Editing a minibinder against a CoA-binding domain-containing protein

The target was a CoA-binding domain-containing protein, or possibly one domain of it: MSKKTLVIGATENTARYANRATRSLLQHGHDVEQIGLKAGTVQGVPIQTGLPDLTDIDTVTMYVGARNQAGYVDYLKKLKPRRVIFNPGAENHDLARQLQQEGIEPIEACTLVMLSIGNY

The starting design was a minibinder of 67 residues: GEPRYPIEYRTDDGIRRLWYTAREAEEALAELAREYGRPMTLRDFADFMEGIAQEWDADARALDRNR

Backbone model:
């Protein structure tokens, strides 16, 4: 079952884990939206800049370090995904607490591993 | 539930942990072995996690040098 996923921190650089995440999400049958600092495309999915008005996002996966997450706080609250995944190194306890207060599940996990072992 | 065991990795904020059952860890190692074309150990699993975290550290250092 597709879980429409927003990748924050997206990049065209195939050596980066965010790029691998988009490729793996698509391979596992998930619809993907991408936000990053530079516009681009990964396997046909555009990387949008800024804070586009997106709908029906089930999962947000964070590939942005905690110090660079402040600008997404209000955006995530408006987006109201079911869950936000904080990948290794992206952990942010303050944001996670705020998301929990809004009914959005914060998850500390590795998206690539979740996809690999089938618990995404 | 089933017992869970930590996989530790280093970040710029210190040591972090993700918790897995033995079955989950075995499945992750099998997938990593397929992806990397070699047998993988729990140490390799931890190194994989740390590699993800280290991308943020490298980006932070690059930004500091450009200020």
């Amino acid at each position: 079952m597709s879980k429409k996923t927003l990748v924050i921190g997206a990049t065209e650089n195939t050596a980066r884990y965010a790029n691998r995440a988009t490729r793996s999400l698509l391979q596992h049958g998930h619809d993907v939206e991408q936000i990053g600092l530079k516009a681009g495309t990964v396997q046909g999915v555009p990387i949008q800049t800024g804070l586009p008005d997106l709908t029906d996002i089930d999962t947000v996966t964070m590939y942005v370090g905690a110090r660079n997450q402040a600008g997404y706080v209000d955006y995530l609250k408006k987006l109201k995904p079911r869950r936000v995944i904080f990948n290794p190194g992206a952990e942010n306890h303050d944001l996670a607490r705020q998301l929990q207060q809004e009914g959005i599940e914060p998850i500390e996990a590795c998206t690539l591993v979740m996809l690999s072992i089938g618990n995404y | 539930g089933e017992p869970r065991y930590p996989i530790e990795y280093r970040t710029d904020d210190g040591i972090r942990r993700l918790w897995y059952t033995a079955r989950e860890a075995e499945e992750a190692l099998a997938e990593l072995a397929r992806e990397y074309g070699r047998p993988m150990t729990l140490r390799d699993f931890a190194d994989f996690m740390e590699g993800i975290a280290q991308e943020w550290d490298a980006d932070a250092r690059a930004l500091d040098r450009n200020r």

The site combined a largely nonpolar helical patch (target Leu112, Val113 and Ile117) with loops around target Tyr63 and Pro88, the ring of target Tyr17, and charged groups such as target Arg16, Arg20 and Glu91. The binder met it with two strands and two helices, the second helix supplying much of the contact.

All structures and changes in binding here were computed, not measured. Each step ranked a variant against the parent, meaning the best design up to that point.

The first step, F48L, changed a second-helix phenylalanine that rested against target Tyr17 and Leu112. Its predicted effect was to weaken binding, so Phe48 stayed. The leucine still touched target Tyr17 but lost Leu112, which suggests that the larger ring was needed to span the two.

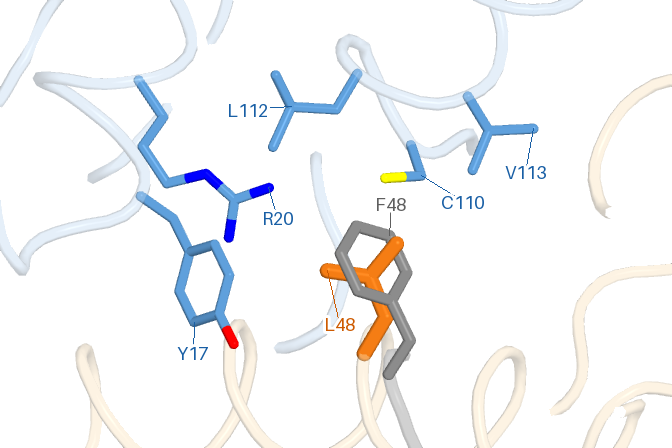
F48L beside target Tyr17, Leu112 and Val113, with the old side chain in gray, the new one in orange and target residues in blue. These views use one predicted model apiece and draw its polar contacts as dashes; the discussion ignores those that don't recur across predictions.

Further along that helix, A53E replaced an alanine lying against target Pro88. The edit was expected to leave the binder far less able to bind, and it was dropped. The variant could not be placed on the target with any confidence, so there were no new contacts to read. A long, charged side chain probably could not fit where a methyl group had met the proline ring.

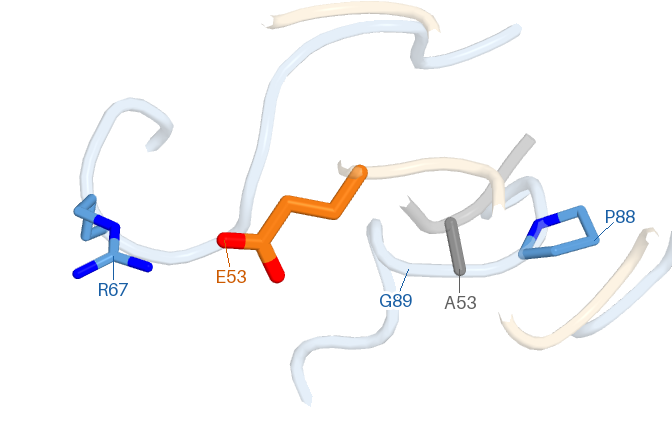
The A53E variant laid onto the parent's pose, near target Arg67, Pro88 and Gly89.

E27R reversed the charge of a first-helix residue that touched target Ile117. Versus the parent, this variant was predicted to be the stronger binder, and it became the new parent. Binder Arg27 kept the contact and added a hydrogen bond to the backbone of Ile117, while elsewhere binder Asp64 gained a salt bridge with target Arg67. Arginine may have suited the spot because its stem can lie along a nonpolar surface while its tip donates a hydrogen bond.

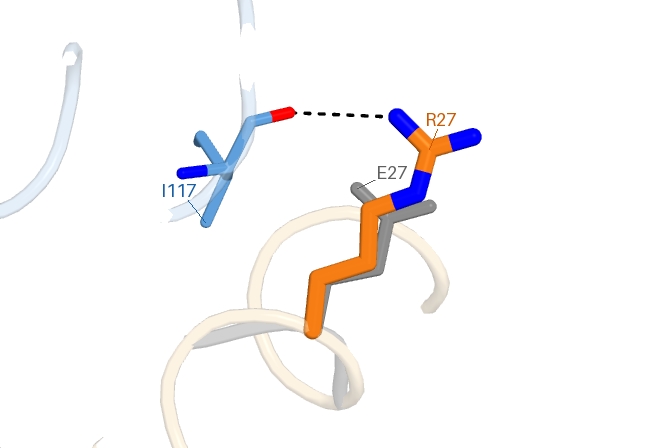
E27R next to target Ile117.

On the second strand, L18M changed a leucine packed against target Glu108 and Ala109. The edit weakened modelled binding and was set aside. The methionine kept target Ala109 but traded Glu108 for Pro88, and binder Met49 shifted from target Cys110 to Pro88. Branched leucine may have held this region in place better than a flexible chain could.

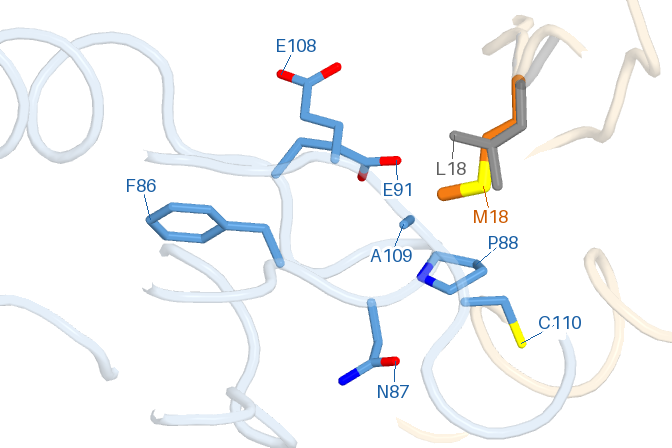
L18M among target Pro88, Glu108, Ala109 and Cys110.

M49L altered that second-helix methionine, which in the parent touched target Cys110. The resulting binder was computed to be better able to bind, so the edit was carried forward alongside E27R. Binder Leu49 reached target Pro88 and Cys110 together. Its compact, forked shape probably filled the space between them more neatly, with less flexibility to give up on binding.

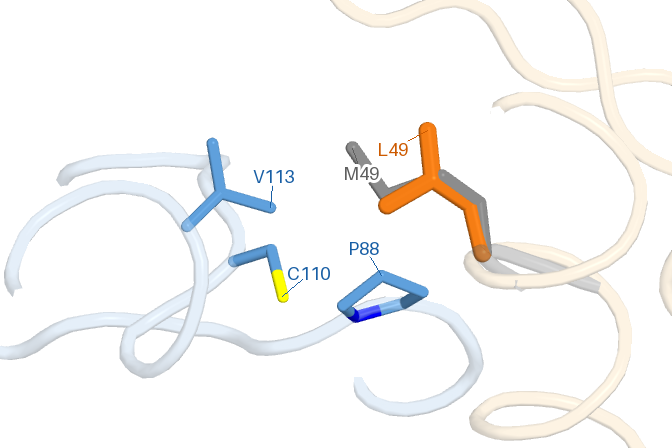
M49L with target Pro88, Cys110 and Val113.

I52L moved the branch point of a second-helix side chain that sat against target Tyr17 and Pro88. Compared with the parent, the variant was predicted to be a much weaker binder, and Ile52 remained. The leucine kept both partners and added target Tyr63. Binder Tyr20 also reached target Ile117, and the backbone of binder Phe48 formed a hydrogen bond with target Tyr17. These gains did not explain the large drop.

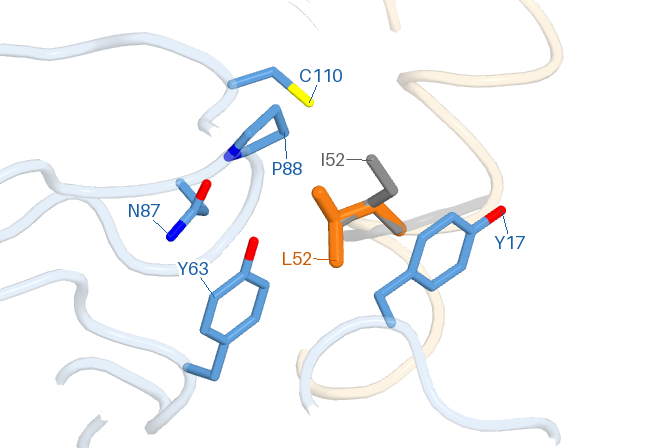
I52L near target Tyr17, Tyr63 and Pro88.

W56L replaced a second-helix tryptophan that lay across target Tyr63, Gly65, Pro88, Gly89 and Ala90 and hydrogen-bonded to the Gly89 backbone. Its computed effect was to strengthen binding, and the variant took over as parent. The leucine gave up the hydrogen bond and the contacts with target Gly65 and Pro88, kept the rest, and picked up target Val64. A smaller nonpolar group may have let the helix settle more comfortably against these loops.

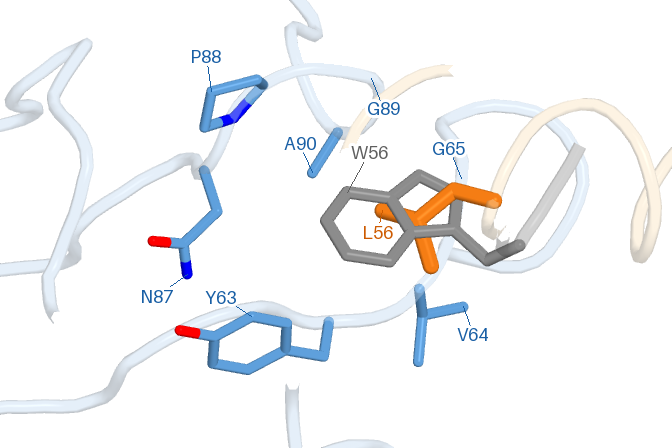
W56L among target Tyr63, Val64, Gly65, Pro88, Gly89 and Ala90.

L49W put a double ring in place of the binder leucine touching target Pro88 and Cys110. This was predicted to leave the binder far less able to bind, so Leu49 was retained. The tryptophan extended to target Ala109 and Val113 as well, and binder Phe48 gained contact with target Tyr17. However, binder Leu18 lost target Ala109, and binder Glu24 lost its hydrogen bond to target Asn119. The likely cause was crowding in a space better sized for leucine.

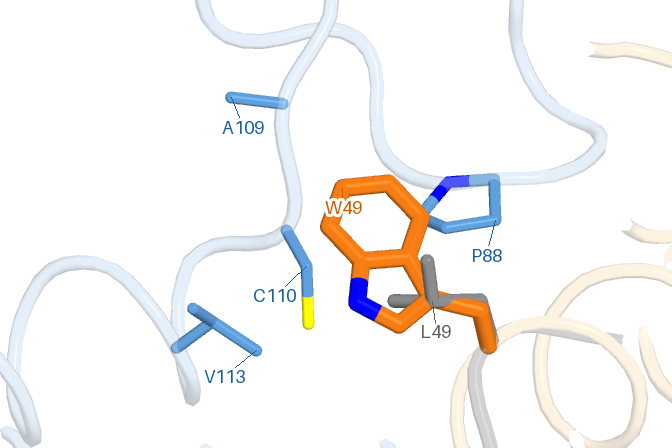
L49W beside target Pro88, Ala109, Cys110 and Val113.

Near the end of the second helix, D64E lengthened the aspartate that paired with target Arg67. The variant was expected to be about as good a binder as the parent, which stayed in place. The glutamate preserved the salt bridge and also packed against the arginine, while binder Phe48 met target Tyr17. A flexible arginine could presumably accommodate either length of acid.

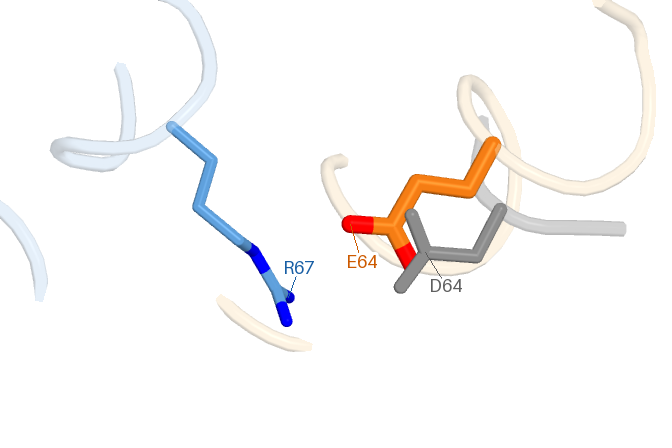
D64E next to target Arg67.

I52A trimmed the binder isoleucine facing target Tyr17 and Pro88 to a methyl group. The edit left predicted binding roughly as it was and was not kept. Alanine still touched both partners. Binder Tyr20 gained target Ile117, binder Tyr36 hydrogen-bonded to target Arg20, and the binder's Phe48 backbone did so to target Tyr17, while binder Glu24 lost its bond to target Asn119. Small adjustments across the interface may have made up for the missing bulk.

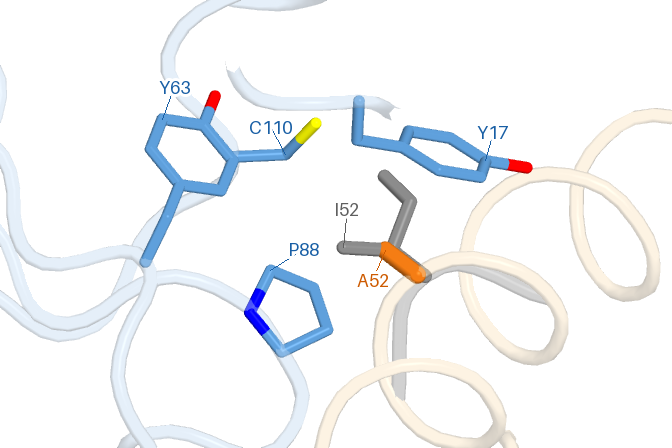
I52A with target Tyr17, Tyr63, Pro88 and Cys110.

A60D introduced an acid at a second-helix position that only grazed target Asn68. The modelled binder was about as able to bind as before, so the parent stood. The aspartate hydrogen-bonded to that asparagine and contacted target Gly65 and Arg67. Binder Phe48 gained target Tyr17, and the bond from binder Glu24 to target Asn119 disappeared. The new polar contacts may only have repaid the cost of taking an acid partly out of water.

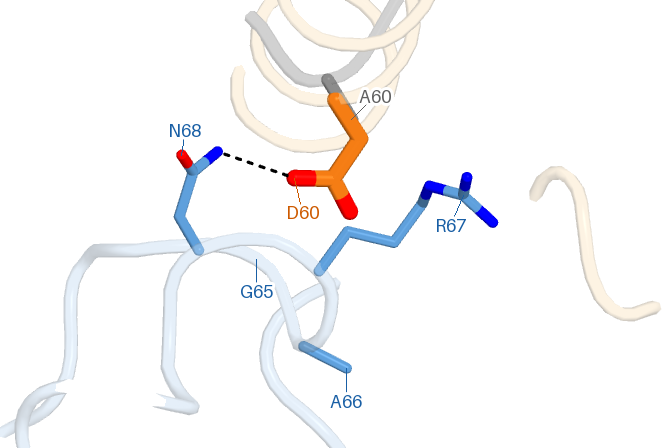
A60D near target Gly65, Arg67 and Asn68.

R16Y changed the binder's own Arg16, a second-strand residue resting on target Glu91. Against the parent, the variant was predicted to bind about equally well, and it was not adopted. Tyrosine leaned on the same glutamate. The arginine had made no salt bridge there, which may be why its charge was dispensable.

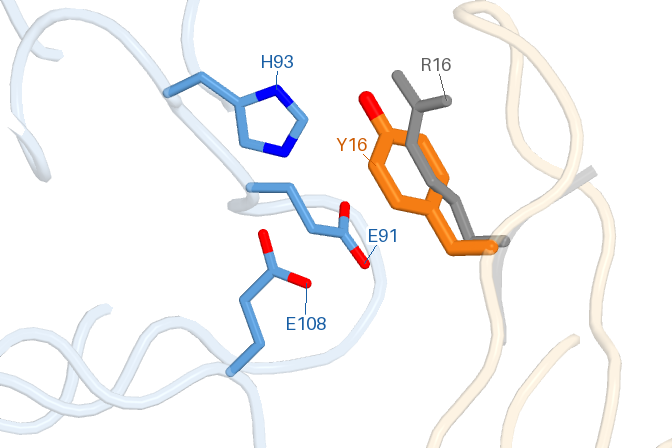
The binder's R16Y edit beside target Glu91, His93 and Glu108.

F45Y added a hydroxyl to the second-helix ring that sat on target Val113. The expected effect was weaker binding, and Phe45 stayed. Tyrosine touched the same valine, so the contacts offered no explanation. One possibility is that the hydroxyl ended up in nonpolar surroundings without a hydrogen-bond partner.

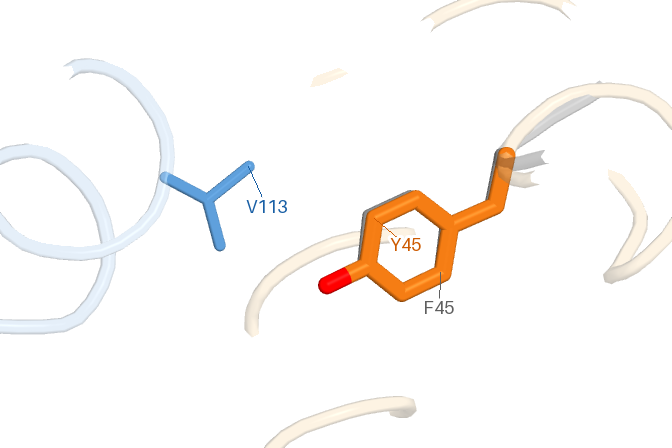
F45Y next to target Val113.

D59E extended the second-helix acid that formed a salt bridge with target Arg16. The binder's computed ability to bind was essentially unchanged, and the parent was kept. Glutamate maintained the bridge and added some packing against the arginine. As at binder position 64, the exact reach of the charge seemed to matter little.

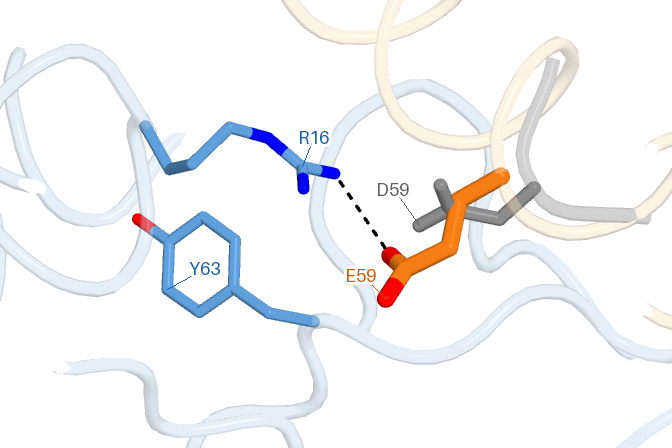
D59E with target Arg16 and Tyr63.

I52E placed a charge where the binder's isoleucine met target Tyr17 and Pro88. In predicted binding the variant was about level with the parent, and it went no further. Glutamate kept both contacts, perhaps through its nonpolar stem. The surrounding changes seen with I52A recurred, and binder Phe48 also lost target Val113. In this parent, the position appeared to tolerate quite different side chains.

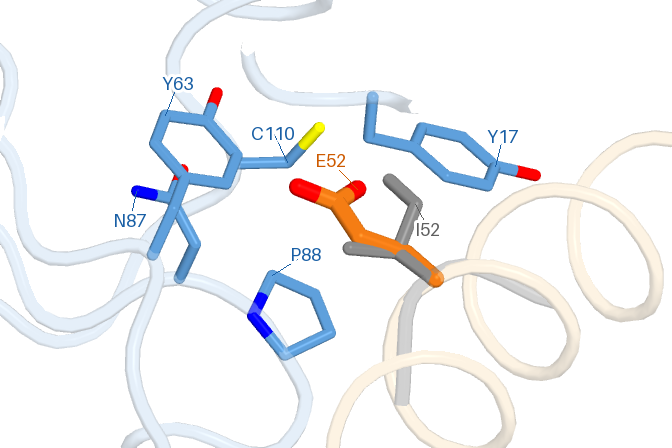
I52E among target Tyr17, Tyr63, Asn87 and Pro88.

I52L then came up again, replacing the same isoleucine against target Tyr17 and Pro88, now in a parent carrying Leu56. The edit left modelled binding about the same and was not carried forward. The leucine added target Tyr63 and Asn87, and its backbone hydrogen-bonded to target Tyr17. The wider shifts matched those of I52E, with the further loss of a backbone hydrogen bond between binder Ala53 and target Pro88. The two parents that received I52L differed only by W56L, so the earlier penalty apparently depended on binder Trp56. Sitting one helical turn away, that bulky ring may have competed with the leucine for room near target Tyr63.

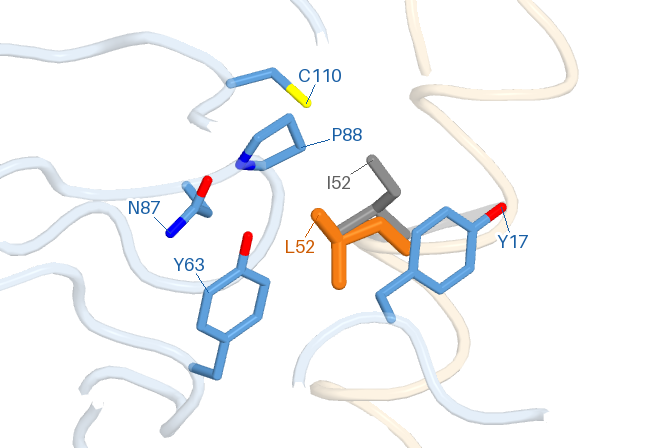
I52L beside target Tyr17, Tyr63, Asn87 and Pro88.

The best design of the series carried E27R, M49L and W56L: GEPRYPIEYRTDDGIRRLWYTAREAERALAELAREYGRPMTLRDFADFLEGIAQELDADARALDRNR

It was predicted to bind far better than the starting design, and its interface was modelled with confidence.

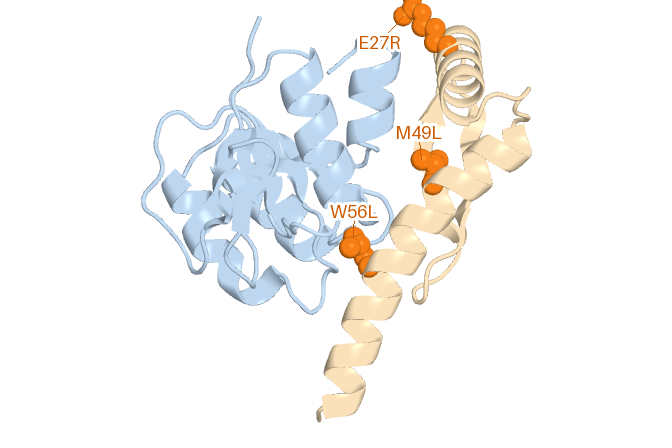
The whole final complex, with the target in pale blue, the binder in pale orange and the side chains that differ from the start as orange spheres.

For this target, the predictions favored a second helix with a carefully sized nonpolar face. That meant binder Phe45 and Phe48 over the target's Leu112 and Val113 patch, binder Leu49 against target Pro88 and Cys110, a small binder Ala53 at target Pro88, and binder Leu56 against the target loops bearing Tyr63 and Gly89. Beside that helix, they favored binder Leu18 on target Glu108 and Ala109, and arginine over glutamate at binder position 27, facing target Ile117. Acids at binder positions 35, 55, 59 and 64 paired with the target's arginines, and either aspartate or glutamate served at 59 and 64.

Binder positions 16 and 60 accepted the alternatives tried, as did 52 once Leu56 was present. The choices most worth avoiding, by these predictions, were glutamate at binder position 53, tryptophan at 49, and leucine at 52 together with Trp56. Leucine at 48, tyrosine at 45 and methionine at 18 carried smaller predicted penalties. Overall, the fit of each side chain seemed a better guide than how much of the target it touched.